# Mutating a nanobody against a DnaA N-terminal domain

Our target is a DnaA N-terminal domain-containing protein from Heyndrickxia, and our binder is a 116-residue nanobody.

Target sequence: MTHSKKIHTEKVGLWEEVLDELKLSLEPNAIKTWFSKATIDRLSENEMLVCAVNEFSADWIRKHFQADLEKAVCKVLDQKVRIHISVQSSK

Starting nanobody: QVQLQESGGGLVQPGGSLRLSCAASGDISSIGISGWYRQSPGKQRELVATILTNGITNHVYSVKGRFTISRENAKNAWYLQMNSLKPEDTGVYYCHAYTYSRRDSWGQGTQVTVSS

Predicted starting complex, target first:
């Protein structure tokens, strides 16, 4: 059953795997432009935060790449993960 | 307050070429992303290509190698060179500008018909 509640943290390697998966459906320039400088934070087993460099980029990602991103993450993690697009910087 | 006007659409045989033009006026400096969308019969409007102010271009996979977006800053214009056209490329093509304030500006559309 379930007693592994704290097993869900991934690293830079996870994002690299997601970017590799995105290459199957997105052009390299799109990945470089929108995702290579993004950061991630795994909020829980089923939720991930992807932080774009600014609100302009975040909004563009939400409009055009949300589905691609969710599909790629789902493929890499073999589970359904809700993706939240936010903005880097807290200053 | 960006105004966009397309031109260059028309009827062409499969394998042919067309060049679409988009002329922009108004607050040109507010444009962060310039692009082209299309709407095929019975389908939703979809992104085709973008060009950023720094010149970086992106094309959707279905047109990669056949279509090329470019920009001419001196004329406040961008273009879509469409080669090796297929019947599936038939649709209304819209130029699009996305501003740094996250506003969309659209042209009125130009018809492209690829028919044998």
């Amino acid at each position: 059953m379930t007693h592994s509640k704290k097993i869900h943290t991934e690293k830079v390697g996870l994002w690299e795997e997601v970017l590799d998966e995105l290459k199957l459906s997105l052009e390299p320039n799109a990945i470089k432009t929108w995702f290579s400088k993004a950061t991630i934070d795994r909020l829980s087993e089923n939720e991930m935060l992807v932080c774009a460099v600014n609100e302009f980029s975040a909004d563009w990602i939400r409009k055009h790449f949300q589905a691609d991103l969710e599909k790629a993450v789902c493929k890499v993690l073999d589970q359904k993960v809700r993706i939240h697009i936010s903005v880097q910087s807290s200053k | 307050q960006v105004q966009l006007q397309e031109s260059g659409g028309g009827l062409v045989q499969p394998g042919g070429s067309l060049r679409l033009s988009c002329a922009a006026s108004g607050d040109i400096s507010s444009i962060g992303i310039s692009g082209w969308y299309r709407q095929s019969p019975g389908k939703q409007r979809e992104l085709v290509a973008t060009i950023l102010t720094n010149g970086i271009t992106n094309h959707v996979y279905s047109v990669k190698g056949r279509f090329t977006i470019s920009r001419e800053n001196a004329k406040n214009a961008w273009y879509l060179q469409m080669n090796s056209l297929k019947p599936e490329d038939t649709g209304v093509y819209y130029c699009h500008a996305y501003t740094y304030s996250r506003r969309d500006s659209w042209g009125q559309g130009t018809q492209v018909t690829v028919s044998s």

The site is mostly helical. The target's W34, F56 and W60 form an aromatic patch, with E55, D59, K63 and H64 nearby, while a second stretch includes E27, N29, A30 and T33. At the start, the nanobody's CDR1 and CDR3 meet the aromatic patch, and much of CDR2 lies along the second stretch. Residues are numbered sequentially along each chain, without an antibody numbering scheme.

Every structure and binding outcome here is computed, and none comes from an experiment. Each mutant is built on and compared with the baseline, the best design so far. Mutations are always in the nanobody.

## Y98->M + T99->V

If we make Y98->M + T99->V, do we lose affinity?

Prediction: Yes, affinity falls.

In CDR3, Y98 rests against the target's F56 and W60 and hydrogen bonds to its D59, while T99 only grazes F56. The mutant has no reliable pose. Methionine is hydrophobic but has neither a ring nor a hydroxyl, a plausible cause, though valine may contribute.

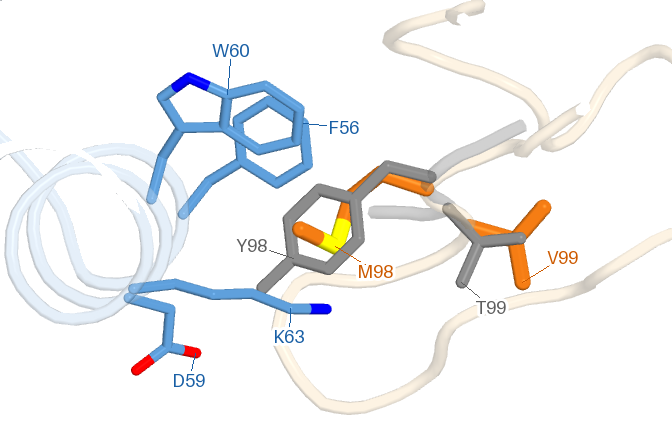
Y98->M + T99->V near target F56, D59, W60 and K63, with old side chains in gray, new ones in orange and target residues in blue. Throughout, dashed lines are the polar contacts of just the one model drawn; the text goes by what most predictions agree on, which may be fewer bonds.

## Y98->R

What is the expected binding outcome of Y98->R?

Prediction: Probably diminished binding.

This time Y98 changes alone, and the model cannot place the nanobody with confidence. Arginine could in principle pair with the target's D59, but a flexible, charged side chain seems a poor substitute for a ring against F56 and W60.

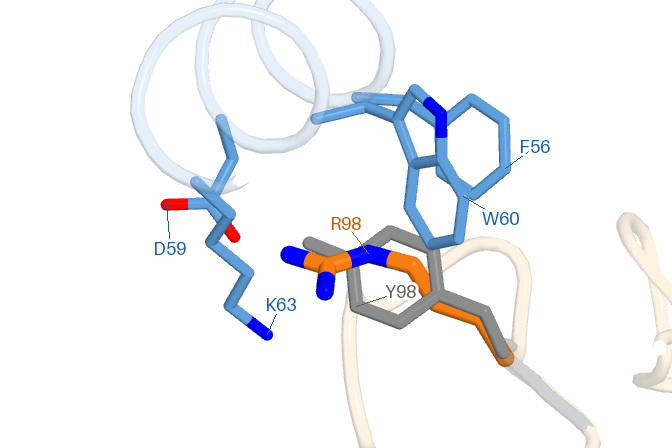
Y98->R overlaid on the baseline pose, with target F56, D59, W60 and K63.

## Y98->I + T99->N

Would Y98->I + T99->N be a step backward for this binder?

Prediction: Yes, binding worsens.

No convincing complex emerges. Isoleucine is shorter than tyrosine and cannot hydrogen bond to the target's D59 through its side chain. Hydrophobicity alone may be insufficient at 98, although the asparagine at 99 could share the blame.

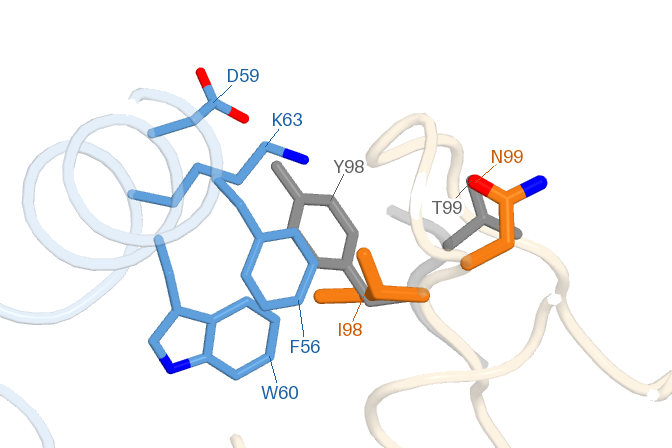
Y98->I + T99->N overlaid on the baseline pose, with target F56, D59, W60 and K63.

## N58->D + R102->F

Do we lose affinity with N58->D + R102->F?

Prediction: Yes, it drops.

N58 in CDR2 touches the target's N29 and A30 and hydrogen bonds to the A30 backbone. R102 in CDR3 lies along target E55, F56 and D59, forming a salt bridge with E55. The mutant's pose is uncertain. Aspartate brings negative charge near the target's E27 and phenylalanine cannot form the salt bridge, but we cannot separate their effects.

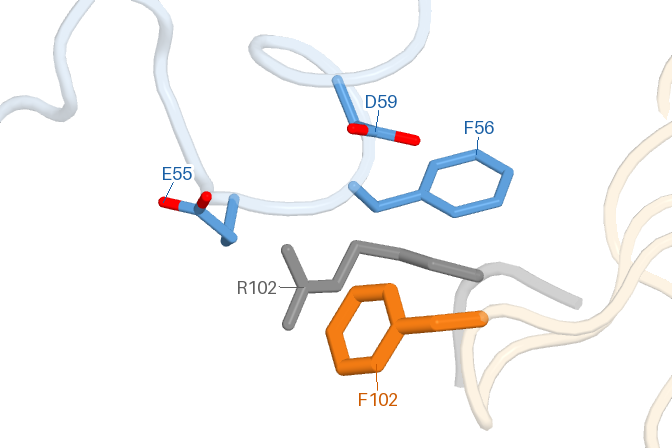
R102->F overlaid on the baseline pose, with target E55, F56 and D59.

## G32->W + I33->K

What should we expect from G32->W + I33->K?

Prediction: Probably weaker binding.

In CDR1, G32 just brushes the target's F56, while I33 nestles against W34, F56 and W60. The mutant finds no dependable pose. Burying lysine's charge among those rings is likely costly, and tryptophan may crowd the space around the former glycine.

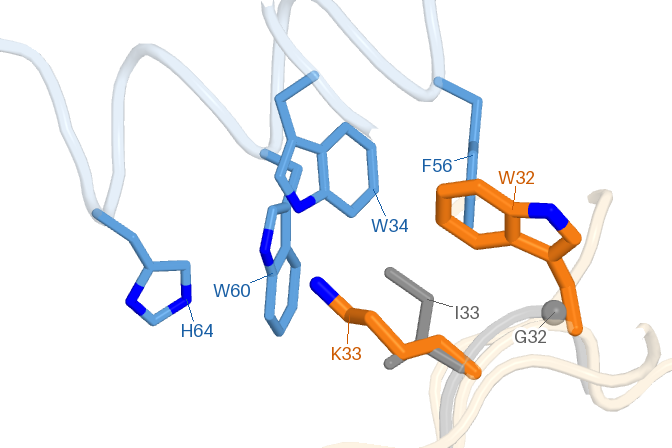
G32->W + I33->K overlaid on the baseline pose, with target W34, F56, W60 and H64.

## I56->A + D104->Y

Would I56->A + D104->Y set this binder back?

Prediction: Yes, binding suffers.

The nanobody's I56 in CDR2 leans on target N29, and its D104 in CDR3 forms a salt bridge with target K63. Alanine offers less surface and tyrosine removes the charge. Either could explain why the model no longer settles on a pose.

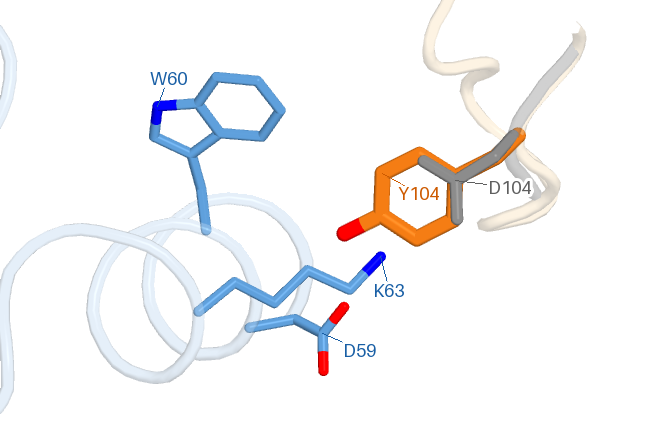
D104->Y overlaid on the baseline pose, with target D59, W60 and K63.

## T57->Q + N58->Y

If we make T57->Q + N58->Y, does affinity fall?

Prediction: Yes, we lose affinity.

T57 in CDR2 hydrogen bonds to the target's N29 through its backbone, which glutamine could also do. Tyrosine at 58 may be too bulky for asparagine's place beside target N29 and A30. That remains a guess, since both residues change and the resulting pose is unreliable.

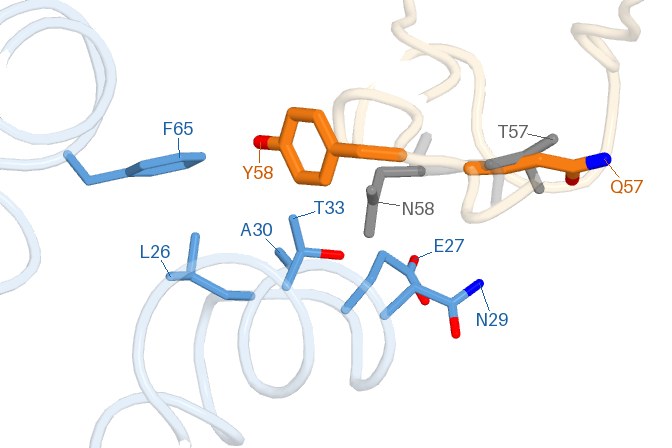
T57->Q + N58->Y with target L26, E27, N29, A30, T33 and F65.

## L52->Y + Y100->M

What is the expected outcome of L52->Y + Y100->M?

Prediction: Probably reduced binding.

L52 in CDR2 makes glancing contact with the target's T33 and W34, and Y100 in CDR3 sits against its F56. The mutant cannot be placed with any certainty. Tyrosine may not fit at 52, or methionine may be a poorer partner for F56 than a ring.

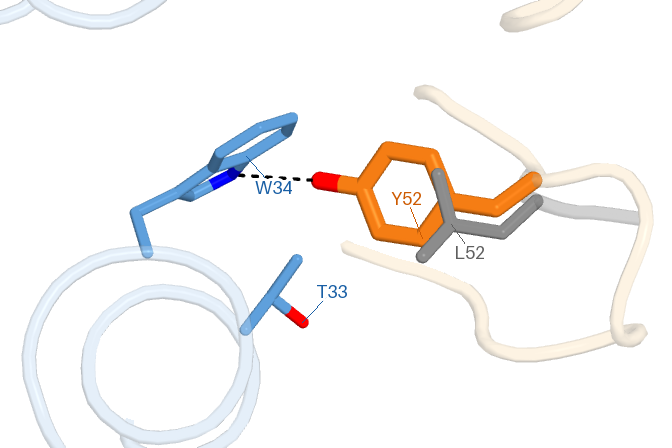
L52->Y beside target T33 and W34.

## T57->P + H96->S

Would T57->P + H96->S be a step backward?

Prediction: No, a step forward.

Proline keeps the backbone hydrogen bond from position 57 to the target's N29. In CDR3, H96 touches target W60, whereas serine makes no lasting contact. The contacts alone do not explain the gain. Proline may stiffen CDR2 in a useful shape, or serine may relieve crowding. Both mutations enter the baseline.

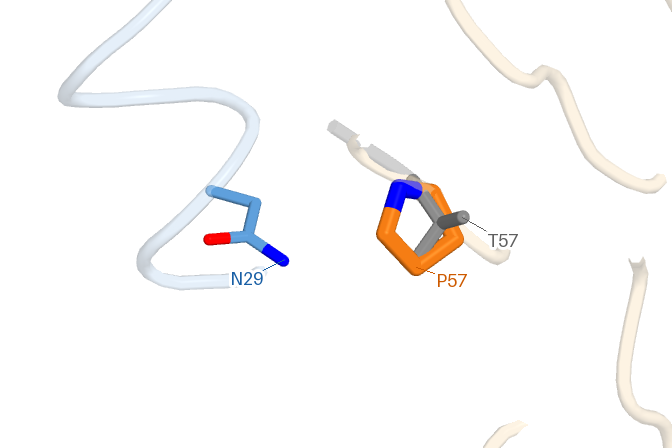
T57->P beside target N29.

## T99->Y + R102->L

If we make T99->Y + R102->L, do we lose affinity?

Prediction: No, we gain it.

Tyrosine at 99 only skims the target's F56, as threonine does. Leucine at 102 keeps contact with target F56 and D59 but gives up the salt bridge to E55, and the bridge from nanobody D104 to target K63 also disappears. A compact hydrophobic contact with F56 may be worth more than these charge pairs, though Y99 could help too. Both mutations carry forward.

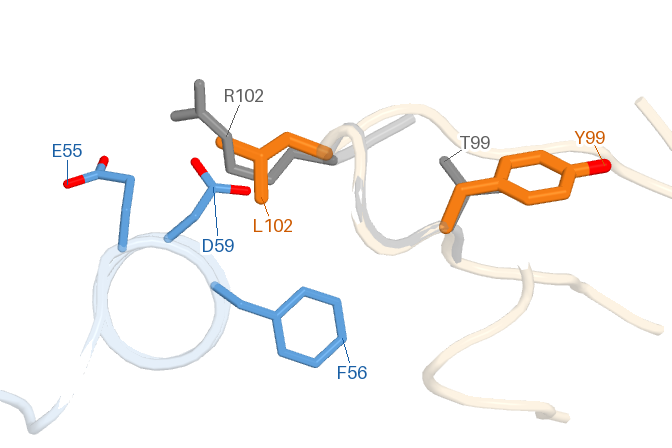
T99->Y + R102->L with target E55, F56 and D59.

## L102->V

What is the expected binding outcome of L102->V?

Prediction: Probably greatly diminished binding.

Removing a single carbon leaves the model without a trustworthy pose. Valine is shorter than leucine and branches closer to the backbone, so it may fail to reach the target's F56 and D59, or may alter the loop. Shape appears to matter here as well as hydrophobicity.

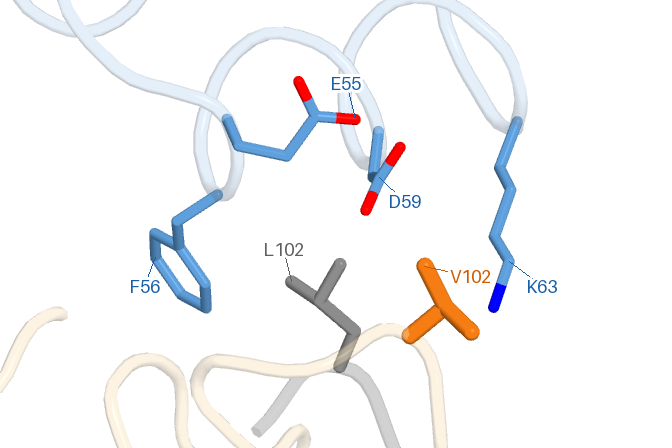
L102->V with target E55, F56, D59 and K63.

## Y98->D + L102->F

Would Y98->D + L102->F be a step backward for this binder?

Prediction: Yes, binding worsens sharply.

Y98 and L102 both contact the target's F56 and D59, and replacing them yields no credible complex. Aspartate removes the ring and probably repels D59. Phenylalanine may also be too large for leucine's spot.

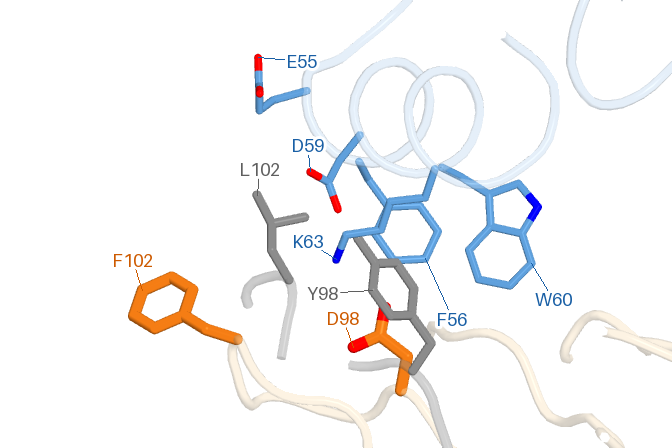
Y98->D + L102->F overlaid on the baseline pose, with target E55, F56, D59, W60 and K63.

## G32->D + N58->T

Does G32->D + N58->T cost us affinity?

Prediction: Yes, a great deal.

In this baseline, G32 still grazes the target's F56, and N58 touches only its A30. The mutant's placement is unresolved. Aspartate puts a charge by an aromatic ring and limits the backbone freedom that glycine allows, while threonine may cover too little surface. Either or both could be responsible.

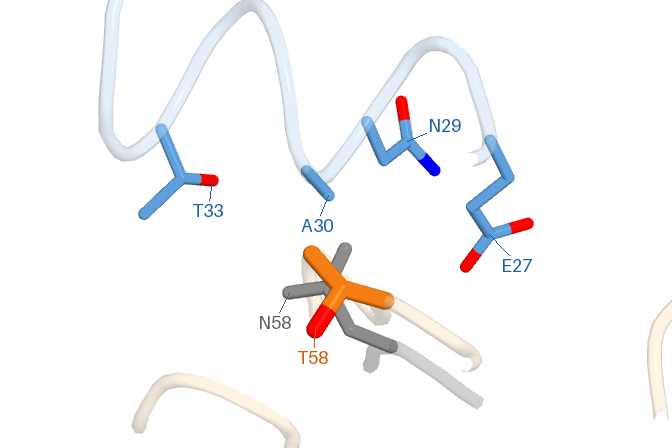
N58->T with target E27, N29, A30 and T33.

## Y98->K + L102->Y

What should we expect from Y98->K + L102->Y?

Prediction: Probably much weaker binding.

The model finds no secure pose. Lysine could complement the target's D59 but, like arginine, cannot reproduce tyrosine's flat face against F56 and W60. Tyrosine at 102 adds bulk where leucine meets F56 and D59, which may compound the problem.

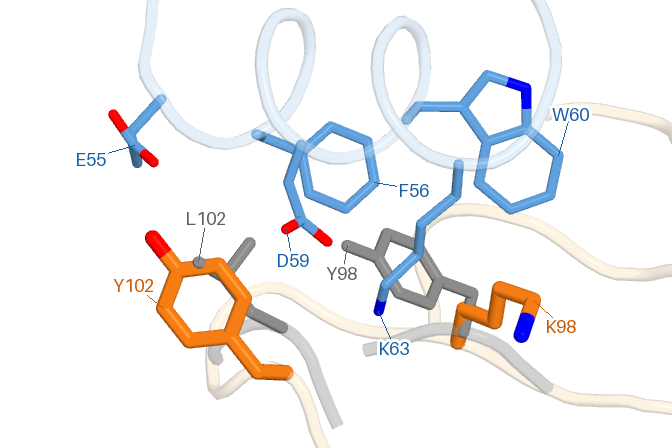
Y98->K + L102->Y overlaid on the baseline pose, with target E55, F56, D59, W60 and K63.

## Y98->M + L102->F

Would Y98->M + L102->F set this binder back?

Prediction: Yes, by a long way.

Both replacements are hydrophobic, yet the pose is again in doubt. A ring at 102 apparently cannot make up for losing Y98's contacts with target F56, W60 and D59. Aromatics at 102 are only ever tested alongside another mutation, so their own effect is unknown.

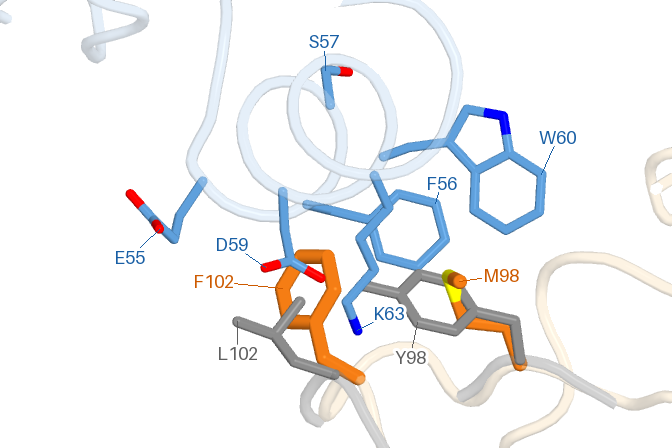
Y98->M + L102->F overlaid on the baseline pose, with target E55, F56, S57, D59, W60 and K63.

## N58->I

If we make N58->I, do we lose affinity?

Prediction: No, we gain it.

Where asparagine touches only the target's A30, isoleucine fits against E27, N29, A30 and T33. Nanobody L52 also closes in on T33, while in the framework Y61 hydrogen bonds to the backbone of target L26 and K64 forms a salt bridge with target E27. Meanwhile, nanobody Y37 and L47 lose their packing against target H64.

The nanobody seems to settle toward the E27 side of the site. Isoleucine may supply nonpolar bulk that aspartate and threonine lack without being as large as tyrosine, though those residues come with second mutations. N58->I joins the baseline.

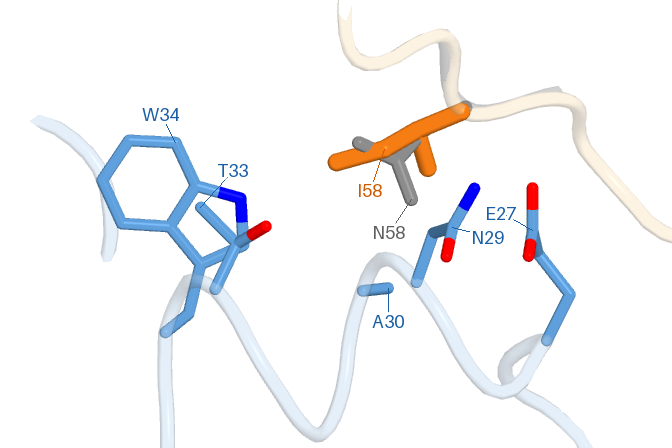
N58->I with target E27, N29, A30, T33 and W34.

## The resulting nanobody

The best design carries T57->P + N58->I + H96->S + T99->Y + R102->L. It is predicted to bind far better than the starting nanobody, and its interface is modelled with confidence.

Final sequence: QVQLQESGGGLVQPGGSLRLSCAASGDISSIGISGWYRQSPGKQRELVATILTNGIPIHVYSVKGRFTISRENAKNAWYLQMNSLKPEDTGVYYCSAYYYSLRDSWGQGTQVTVSS

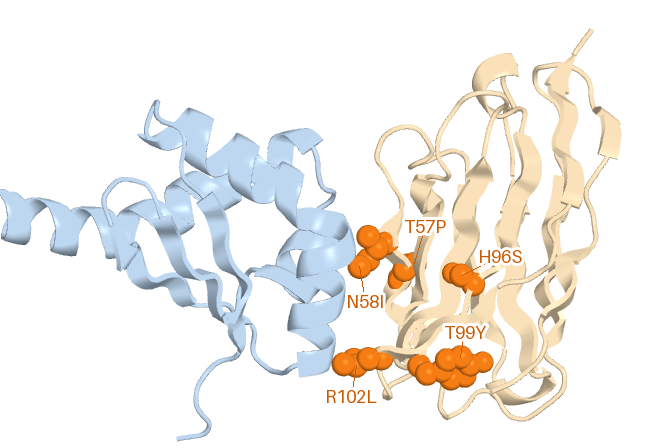
The whole final complex, with the target in pale blue, the nanobody in pale orange and side chains that differ from the start as orange spheres.

## What this target wants from a binder

At the aromatic patch, the predictions favor rings and well-fitted hydrophobic side chains. Nanobody I33 meets target W34, F56 and W60, with support from T50 on W60 and Y100 on F56. Y98 combines ring contact with a hydrogen bond to target D59, and every mutant replacing it is predicted to bind worse. Position 102 favors leucine, which in the final model lies along target E55, F56 and D59.

Along the target's E27 to T33 stretch, the predictions favor isoleucine at nanobody position 58, with backbone hydrogen bonds from P57 to target N29 and H59 to target E27. The framework's Y61 and K64 extend that edge, and its Y37 hydrogen bonds to target H64. S96 and Y99 make little contact, and their individual value is untested.

The predictions argue against replacing Y98 or shortening L102 to valine. More tentatively, since the evidence comes from paired mutations, they discourage charge at 32 or 33, bulk at 32, and aromatics at 52, 58 or 102. The starting salt bridges to target E55 and K63 appear dispensable, so a close fit looks like the better priority at this site.